# Shaping a minibinder for a small heat shock protein from Strigomonas culicis

A loop phenylalanine, sitting right next to an aspartate, is the landmark of this site on heat shock protein family B (small), member 11, from Strigomonas culicis. The binder has 79 residues, and the target sequence may represent just one domain. All structures here are computed, and every statement about binding comes from a predicted assessment of the interface rather than a measurement.

Target: MPSQRINLDVSFITFHDDECPGSNITDKNSKTFVVTTGGYPQEVLLVTRASSAKFAKITMVFEGVKDFVLEKCRVNETAFEVIAERSLPMGDGKEGKQRQTEVLDLDPESVGKDIRMLRLRILSGYKDFAAIFNVDAIGEESEQQMVVLESRPEVNL

Starting binder: GIRYQNLSDADLRLALRVIAELRRAGPVEILLVRKDEARNTVAIEFRRDGRTYNAIVYRDGDVEISDRDKYKERLRSNQ

Predicted starting complex, target first:
């Protein structure tokens, strides 16, 4: 199975902060992060840069998250489906660092197939704020380059 | 402008009382007032003296204030 990074972009985040932009989640820099505003739930929407992808593994690194749900939306669909629900312990117990690393293994030919978007919903946390350091994905990107062309016969106004 | 999200009348009354107290203590900008569904509390994000805070308002009227900028500073220092 090819193990390639899937390029993800953050298209929406409920806790916008100019100092900690959503791109910090996908920049592969363990020193950057985003921090929620107060209260839950909070949401992040990630979109594949390619037309779609088969996902084999998703790695998420947080701090302060308790309950979260990860959802997917497949290419050419509009509904989100749950692919993971987790209740996390507070952290790994390292002094001064309470990072939570979650690894999801997916079957790229079923659950992980043809994904266009991921939606991360943080439902609760251990403190007033939670942080996301990284969301990475491994799998196989796809480009649907078929020029389909069905000309549009109706006139655009 | 103040953003209000998912508040019942009772939640709003709690928030407005706390906002009034915050304003009596000095200049403050209220950024967001929302329901925290997980805790059944009201969260008030506010800015004072260039720093951003969150106030959690409990059903019994207790308030906890956390410094969001200090949280960010701690995350940076742990890098």
């Amino acid at each position: 199975m090819p193990s390639q990074r899937i390029n993800l972009d953050v298209s929406f985040i409920t806790f916008h902060d100019d100092e900690c932009p959503g791109s910090n989640i996908t920049d592969k820099n363990s020193k950057t992060f985003v921090v929620t505003t107060g209260g839950y739930p909070q949401e992040v929407l990630l979109v594949t840069r390619a037309s779609s992808a088969k996902f084999a593994k998703i790695t998420m690194v947080f701090e302060g998250v308790k309950d979260f749900v990860l959802e997917k939306c497949r290419v050419n669909e509009t509904a989100f489906e749950v692919i993971a629900e987790r209740s996390l312990p507070m952290g790994d117990g390292k002094e001064g660092k309470q990072r939570q690393t979650e690894v999801l293994d997916l079957d790229p030919e079923s659950v992980g197939k043809d994904i266009r978007m991921l939606r991360l919903r943080i439902l609760s946390g251990y403190k007033d704020f939670a942080a996301i350091f990284n969301v990475d994905a491994i799998g196989e990107e796809s480009e649907q380059q078929m020029v389909v062309l069905e000309s549009r016969p109706e006139v655009n106004l | 402008g103040i953003r209000y999200q998912n508040l019942s009348d009772a939640d709003l009354r709690l928030a407005l009382r706390v906002i009034a107290e915050l304003r009596r203590a000095g200049p403050v900008e209220i950024l967001l007032v929302r329901k925290d569904e997980a805790r059944n509390t009201v969260a008030i994000e506010f800015r004072r003296d260039g720093r951003t805070y969150n106030a959690i308002v409990y059903r019994d009227g207790d308030v906890e204030i956390s410094d969001r900028d200090k949280y960010k500073e701690r995350l940076r220092s742990n890098q």

The landmark is target F129. Target residues are always marked as such, and all others belong to the binder. Each step is compared with the reference, the best design so far.

## Step 1: E45D+D67S

The pair is predicted to bind more tightly and becomes the reference. On strand 3, D45 still rests against target T37 and adds a hydrogen bond to the backbone of target G38, which the shorter side chain may be better placed to reach. Position 67 only grazes target F129 either way. Meanwhile, R68 gains contacts with target F15, D17 and T37.

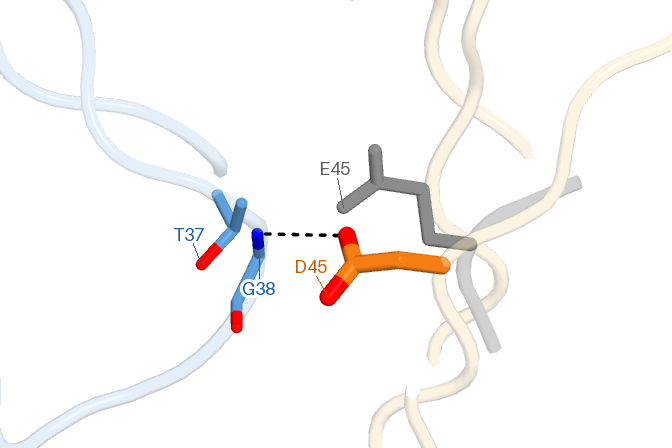
E45D beside target T37 and G38, with the old side chain gray, the new one orange and target residues blue. Throughout, dashed lines are the polar contacts of just the one model drawn; the text goes by what most predictions agree on, which may be fewer bonds.

## Step 2: Q5V+I56T+D69S+Y71F

The modelled interaction gets stronger, and all four swaps carry forward. D69S removes a negative charge near target E19, plausibly easing repulsion. On helix 2, F71 gives up the tyrosine's hydrogen bond to target E63 but keeps its packing on target V35, F129 and A130. T56 loosens the contact with target D128, and position 5 is off the interface.

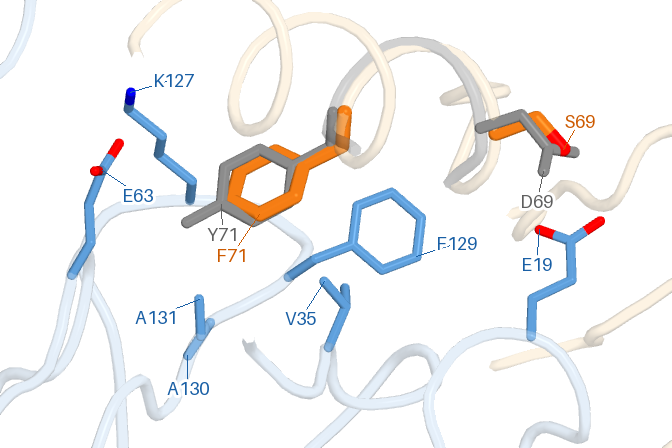
Y71F and D69S with target E19, V35, E63 and F129.

## Step 3: R68L+L75F+R76K+N78D

This variant is expected to be a much weaker binder, so the reference stays. R68 forms a salt bridge with target D17 and hydrogen bonds to the backbone of target V35 and T36. Leucine can do neither and keeps only nonpolar packing. K76 also loses the salt bridge to target E19. The wider reach of F75, to target A131 and F133, apparently cannot compensate.

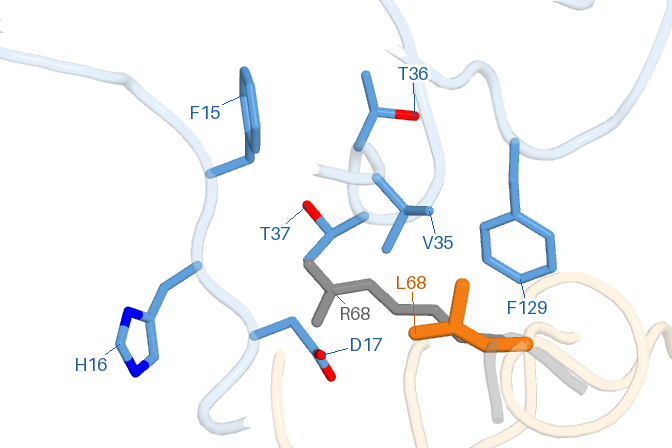
R68L with target D17, V35, T36 and F129.

## Step 4: R34Q+S67D

Predicted binding is weaker, and both swaps are dropped. Q34 on strand 2 keeps the hydrogen bond to the backbone of target P41 and adds one to target Q42, so the contacts offer little explanation. Both swaps make the binder more negative, which might matter near target D128.

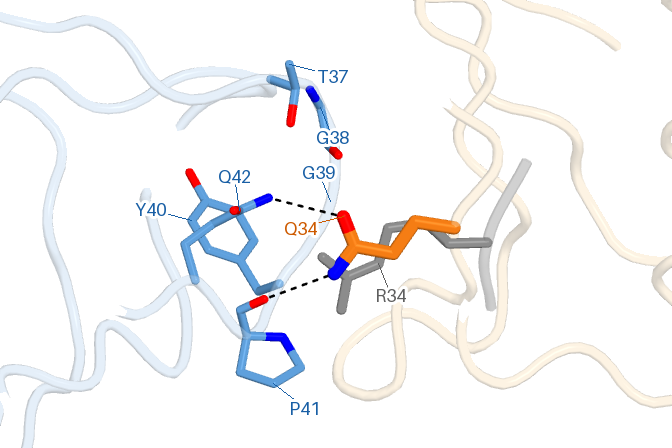
R34Q with target Y40, P41 and Q42.

## Step 5: D45N+F71I+L75A+Q79L

The result is predicted to bind more weakly and is set aside. N45 preserves the aspartate's contacts, but I71 loses target F129 and A130, and A75 touches only target F33. L79 trades a hydrogen bond to the backbone of target K31 for packing on target F33 and F133. Thinner packing along helix 2 is a plausible cost.

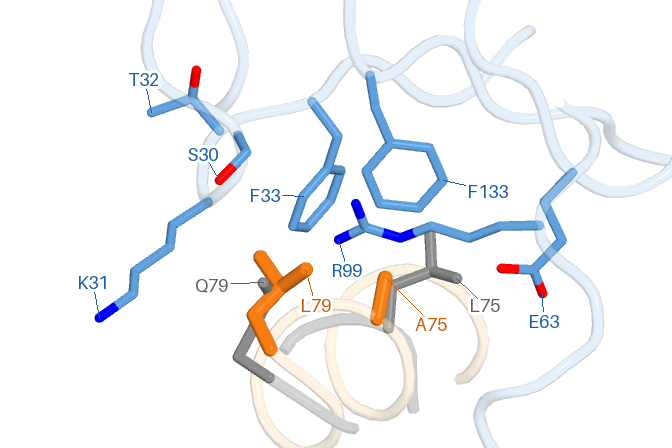
Q79L and L75A with target K31, F33 and F133.

## Step 6: R68K+F71Y

The modelled interaction weakens, leaving the reference unchanged. K68 retains the salt bridge to target D17 but loses the hydrogen bonds to the backbone of target V35 and T36. This suggests that arginine's branched, hydrogen-bonding tip matters beyond its charge. Y71 still packs on target V35 and F129, though it may share the blame.

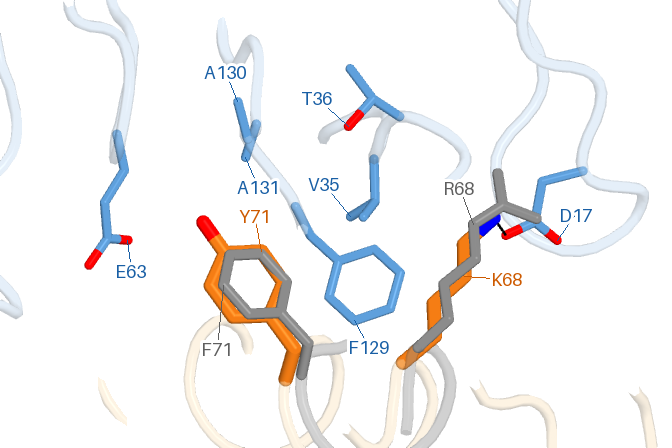
R68K and F71Y with target D17, V35, T36 and F129.

## Step 7: R39S+D45E+S67W+F71W

A far weaker binder is expected, and nothing is kept. E45 loses the hydrogen bond to target G38 and hardly reaches target T37. W71 spreads toward target E63, E95 and K127, while R68 loses its packing on target T37. The larger ring may be displacing its neighbors. S39 and W67 make little or no contact.

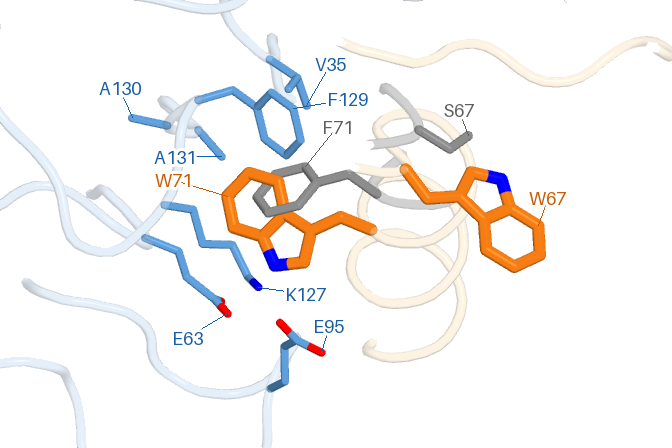
F71W and S67W with target V35, E63, K127 and F129.

## Step 8: R34E+E37P

Predicted binding falls sharply, and the pair is discarded. The variant has no reliable docked position, so its contacts cannot be read. As possible causes, E34 cannot donate the hydrogen bond that R34 gives to the backbone of target P41, and proline constrains the loop beside target Y40.

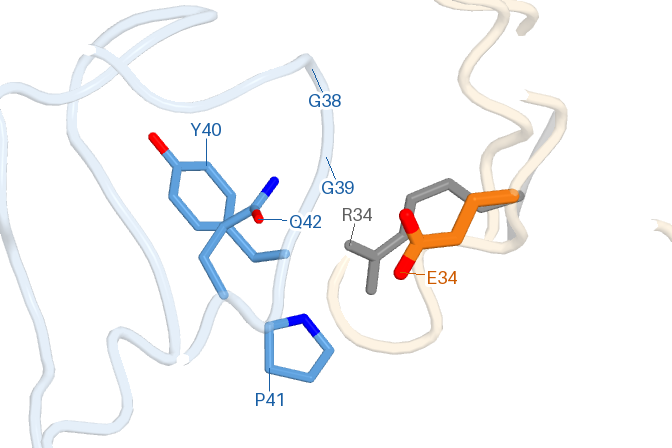
R34E laid onto the earlier design's pose, near target G39, Y40 and P41.

## Step 9: D45Y+S67T

This design is predicted to bind much more weakly, so the reference holds. Y45 touches target T37 but loses the hydrogen bond to target G38, and D36 loses its hold on target G39 and Y40. A bulky ring probably fits poorly against this glycine-rich loop. T67, like serine, just brushes target F129.

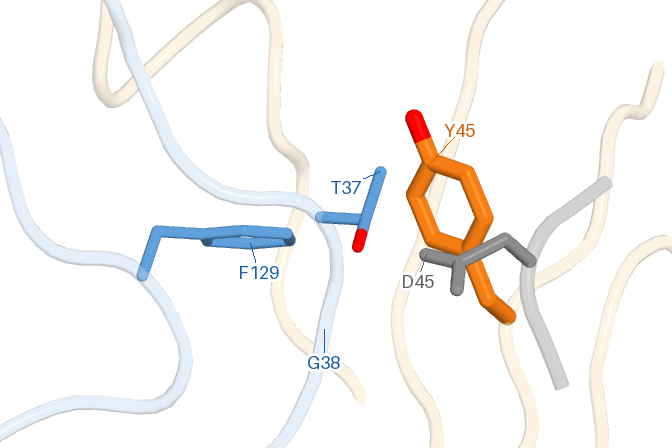
D45Y with target T37, G38 and F129.

## Step 10: A15G+K70E

The variant is expected to be a stronger binder and becomes the reference. Neither position has a steady target contact, so any effect is presumably indirect. Elsewhere, E37 forms a backbone-to-backbone hydrogen bond with target Y40 and packs on target P41, while A38 settles against target Y40.

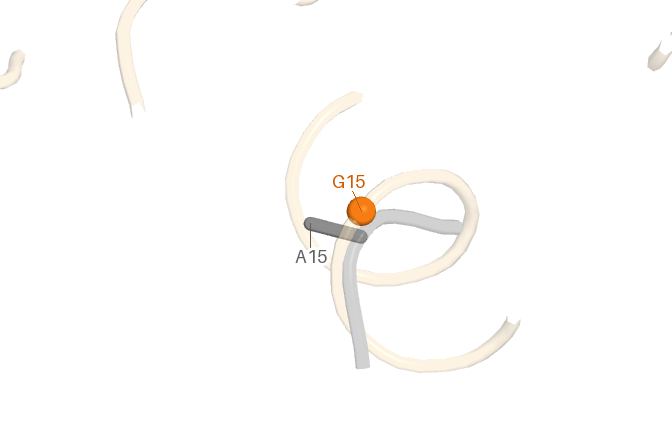
A15G, with no target residue close enough to draw.

## Step 11: I2Y+L32Q+E37A+L75I

The modelled interaction gets weaker, and the swaps are dropped. Q32 gains a hydrogen bond to target T37, I75 keeps leucine's packing, and Y2 is off the interface. However, A37 loses the backbone bond to target Y40, and R34 and A38 lose that residue too. The loosened loop may account for the decline.

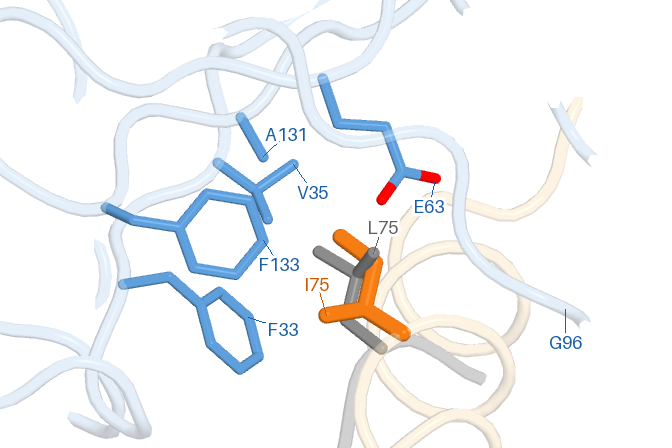
L75I with target F33, E63 and F133.

## Step 12: R3K+E37D

Predicted binding is essentially unchanged, and the reference stays. D37 reproduces the backbone bond to target Y40 and the packing on target P41, so glutamate's extra length seems unnecessary. Position 3 makes no steady contact.

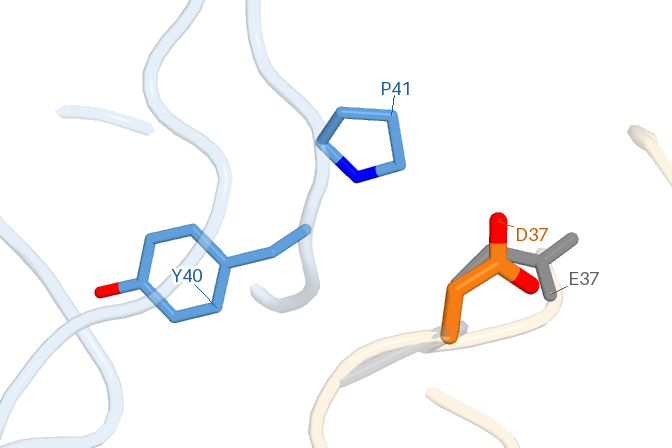
E37D with target Y40 and P41.

## Step 13: L32I+E37D+S67V+F71W

This combination is expected to be a much weaker binder and is not kept. I32 gains packing on target T37, and V67 remains peripheral. W71 again reaches target E63, E95 and K127, while R34, D37 and A38 lose their grip on target Y40. Since E37D was tolerated in step 12, tryptophan is a likelier suspect, although it is not isolated.

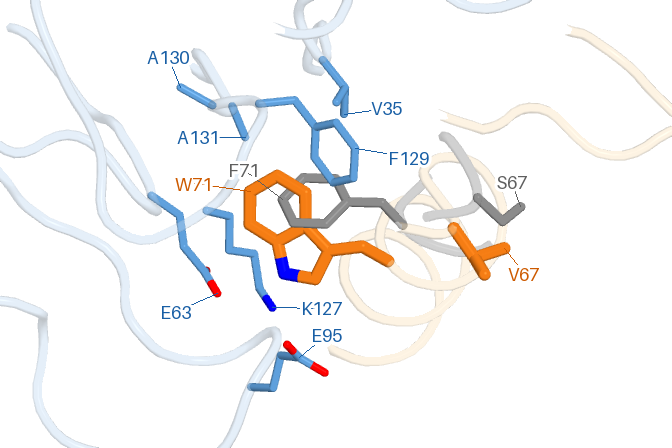
F71W and S67V with target V35, E63, E95 and F129.

## Step 14: R68H+F71R+R74Y+Q79R

The modelled interaction gets far weaker, and the reference stands. H68 hydrogen bonds to target D17 but loses the salt bridge and the backbone bonds to target V35 and T36. R71 gains a salt bridge with target D128, at the price of putting a charge on a nonpolar patch. Y74 removes a like-charge pairing with target K127, but R79 creates one with target R99.

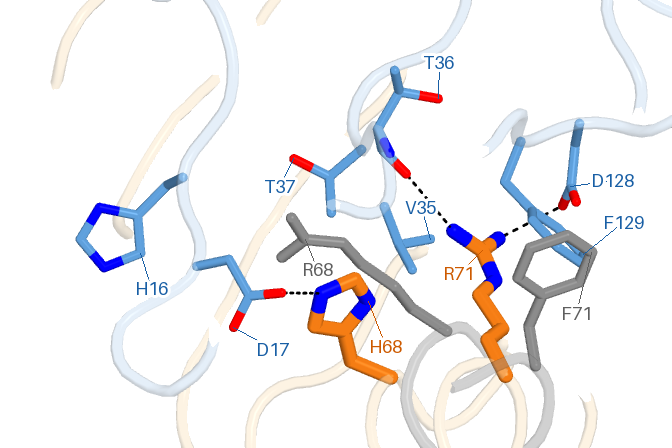
R68H and F71R with target D17, T36, D128 and F129.

## Step 15: G15A+D45E+T56I+F71Y

Restoring these four starting residues gives a design predicted to bind much more weakly, so it is dropped. E45 loses the hydrogen bond to target G38, and I56 replaces a hydrogen bond to target D128 with packing. Y71 regains its bond to target E63, which apparently does not make up for those losses or for reduced contact with target Y40.

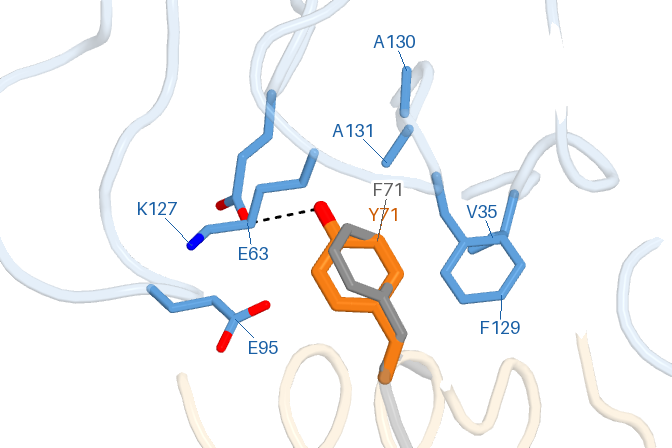
F71Y with target V35, E63 and F129.

## Step 16: A38E+F71I+R76Y+N78D

A weaker binder is expected, and the reference is retained. E38 gives up alanine's close packing on target Y40 and S124, and I71 scarcely reaches target V35 and F129. Y76 still rests on target F33, while D78 loses a hydrogen bond to the backbone of target G96. As in step 5, isoleucine seems a poor substitute for the flat ring.

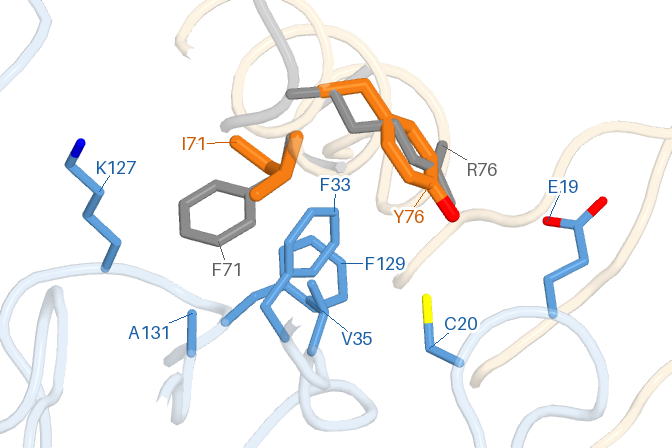
F71I and R76Y with target F33, V35 and F129.

## Step 17: R34K+E37F+R68H+Q79E

The variant is predicted to bind more weakly and is not carried forward. K34 hydrogen bonds to the backbone of target G38, G39 and P41, F37 keeps the backbone bond to target Y40, and E79 forms a salt bridge with target R99. H68, however, loses target D17 altogether, which may outweigh the new contacts.

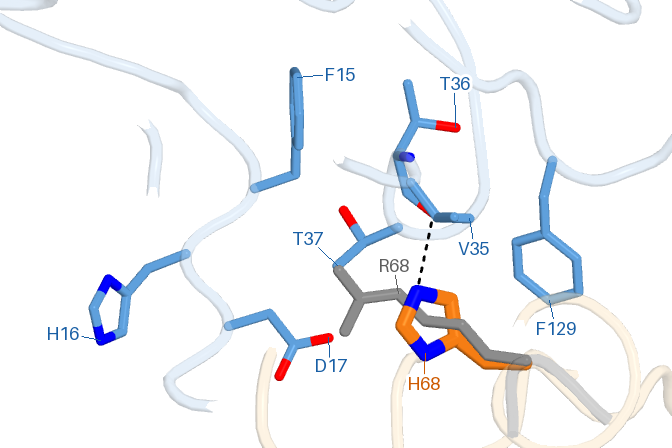
R68H with target D17, T36 and F129.

## Step 18: V18A+P27G+R34K+D62R

The modelled interaction gets stronger, and this becomes the reference. K34 keeps the packing on target G39 and the hydrogen bond to the backbone of target P41, but loses target Y40. The other swapped positions have no steady contact, and D45 and T56 lose their hydrogen bonds to target G38 and D128. The contacts do not explain the gain.

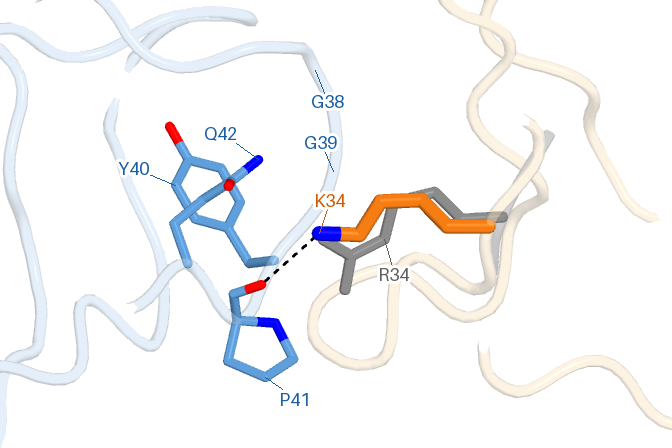
R34K with target G39, Y40 and P41.

## What this target wants from a binder

The step 18 design is the best overall. It has a confidently modelled interface and is predicted to bind far more tightly than the start.

Final binder: GIRYVNLSDADLRLGLRAIAELRRAGGVEILLVKKDEARNTVAIDFRRDGRTYNATVYRDGRVEISSRSEFKERLRSNQ

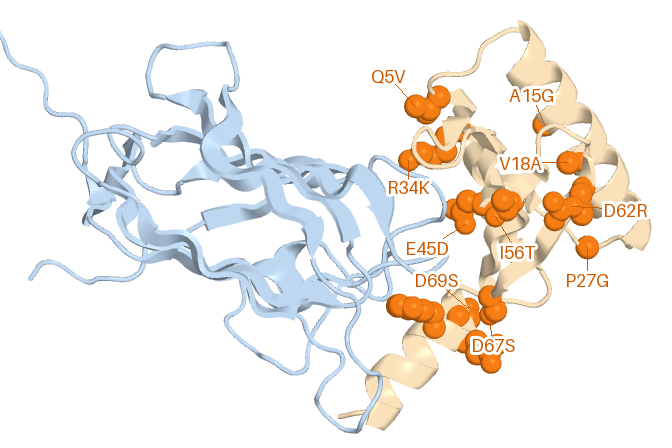
The final complex, with the target pale blue, the binder pale orange and side chains that differ from the start as orange spheres.

Swaps always came in groups, so these preferences are inferred from recurring patterns. On helix 2, the predictions favor arginine at 68, which pairs with target D17 while hydrogen bonding to the backbone of target V35 and T36. They favor phenylalanine at 71, against target V35 and F129. Further along, the final design keeps K72 and R76 facing the acidic target D17 and E19 patch, neutral S69 nearby, and L75 on target F33.

Along the target's loop from T37 to P41, the predictions favor a short aspartate at 45 and a hydrogen bond donor at 34, preferably a positive one. An acidic residue at 37 and a small alanine at 38 suit the approach to target Y40. R39 and S66 provide polar partners for target D128.

The predictions argue against replacing R68 or F71, against long or bulky side chains at 45, and against combining glutamate at 34 with proline at 37. Extra contacts alone are a poor guide, since tryptophan at 71 touches more of the target yet appears only in designs predicted to bind far more weakly.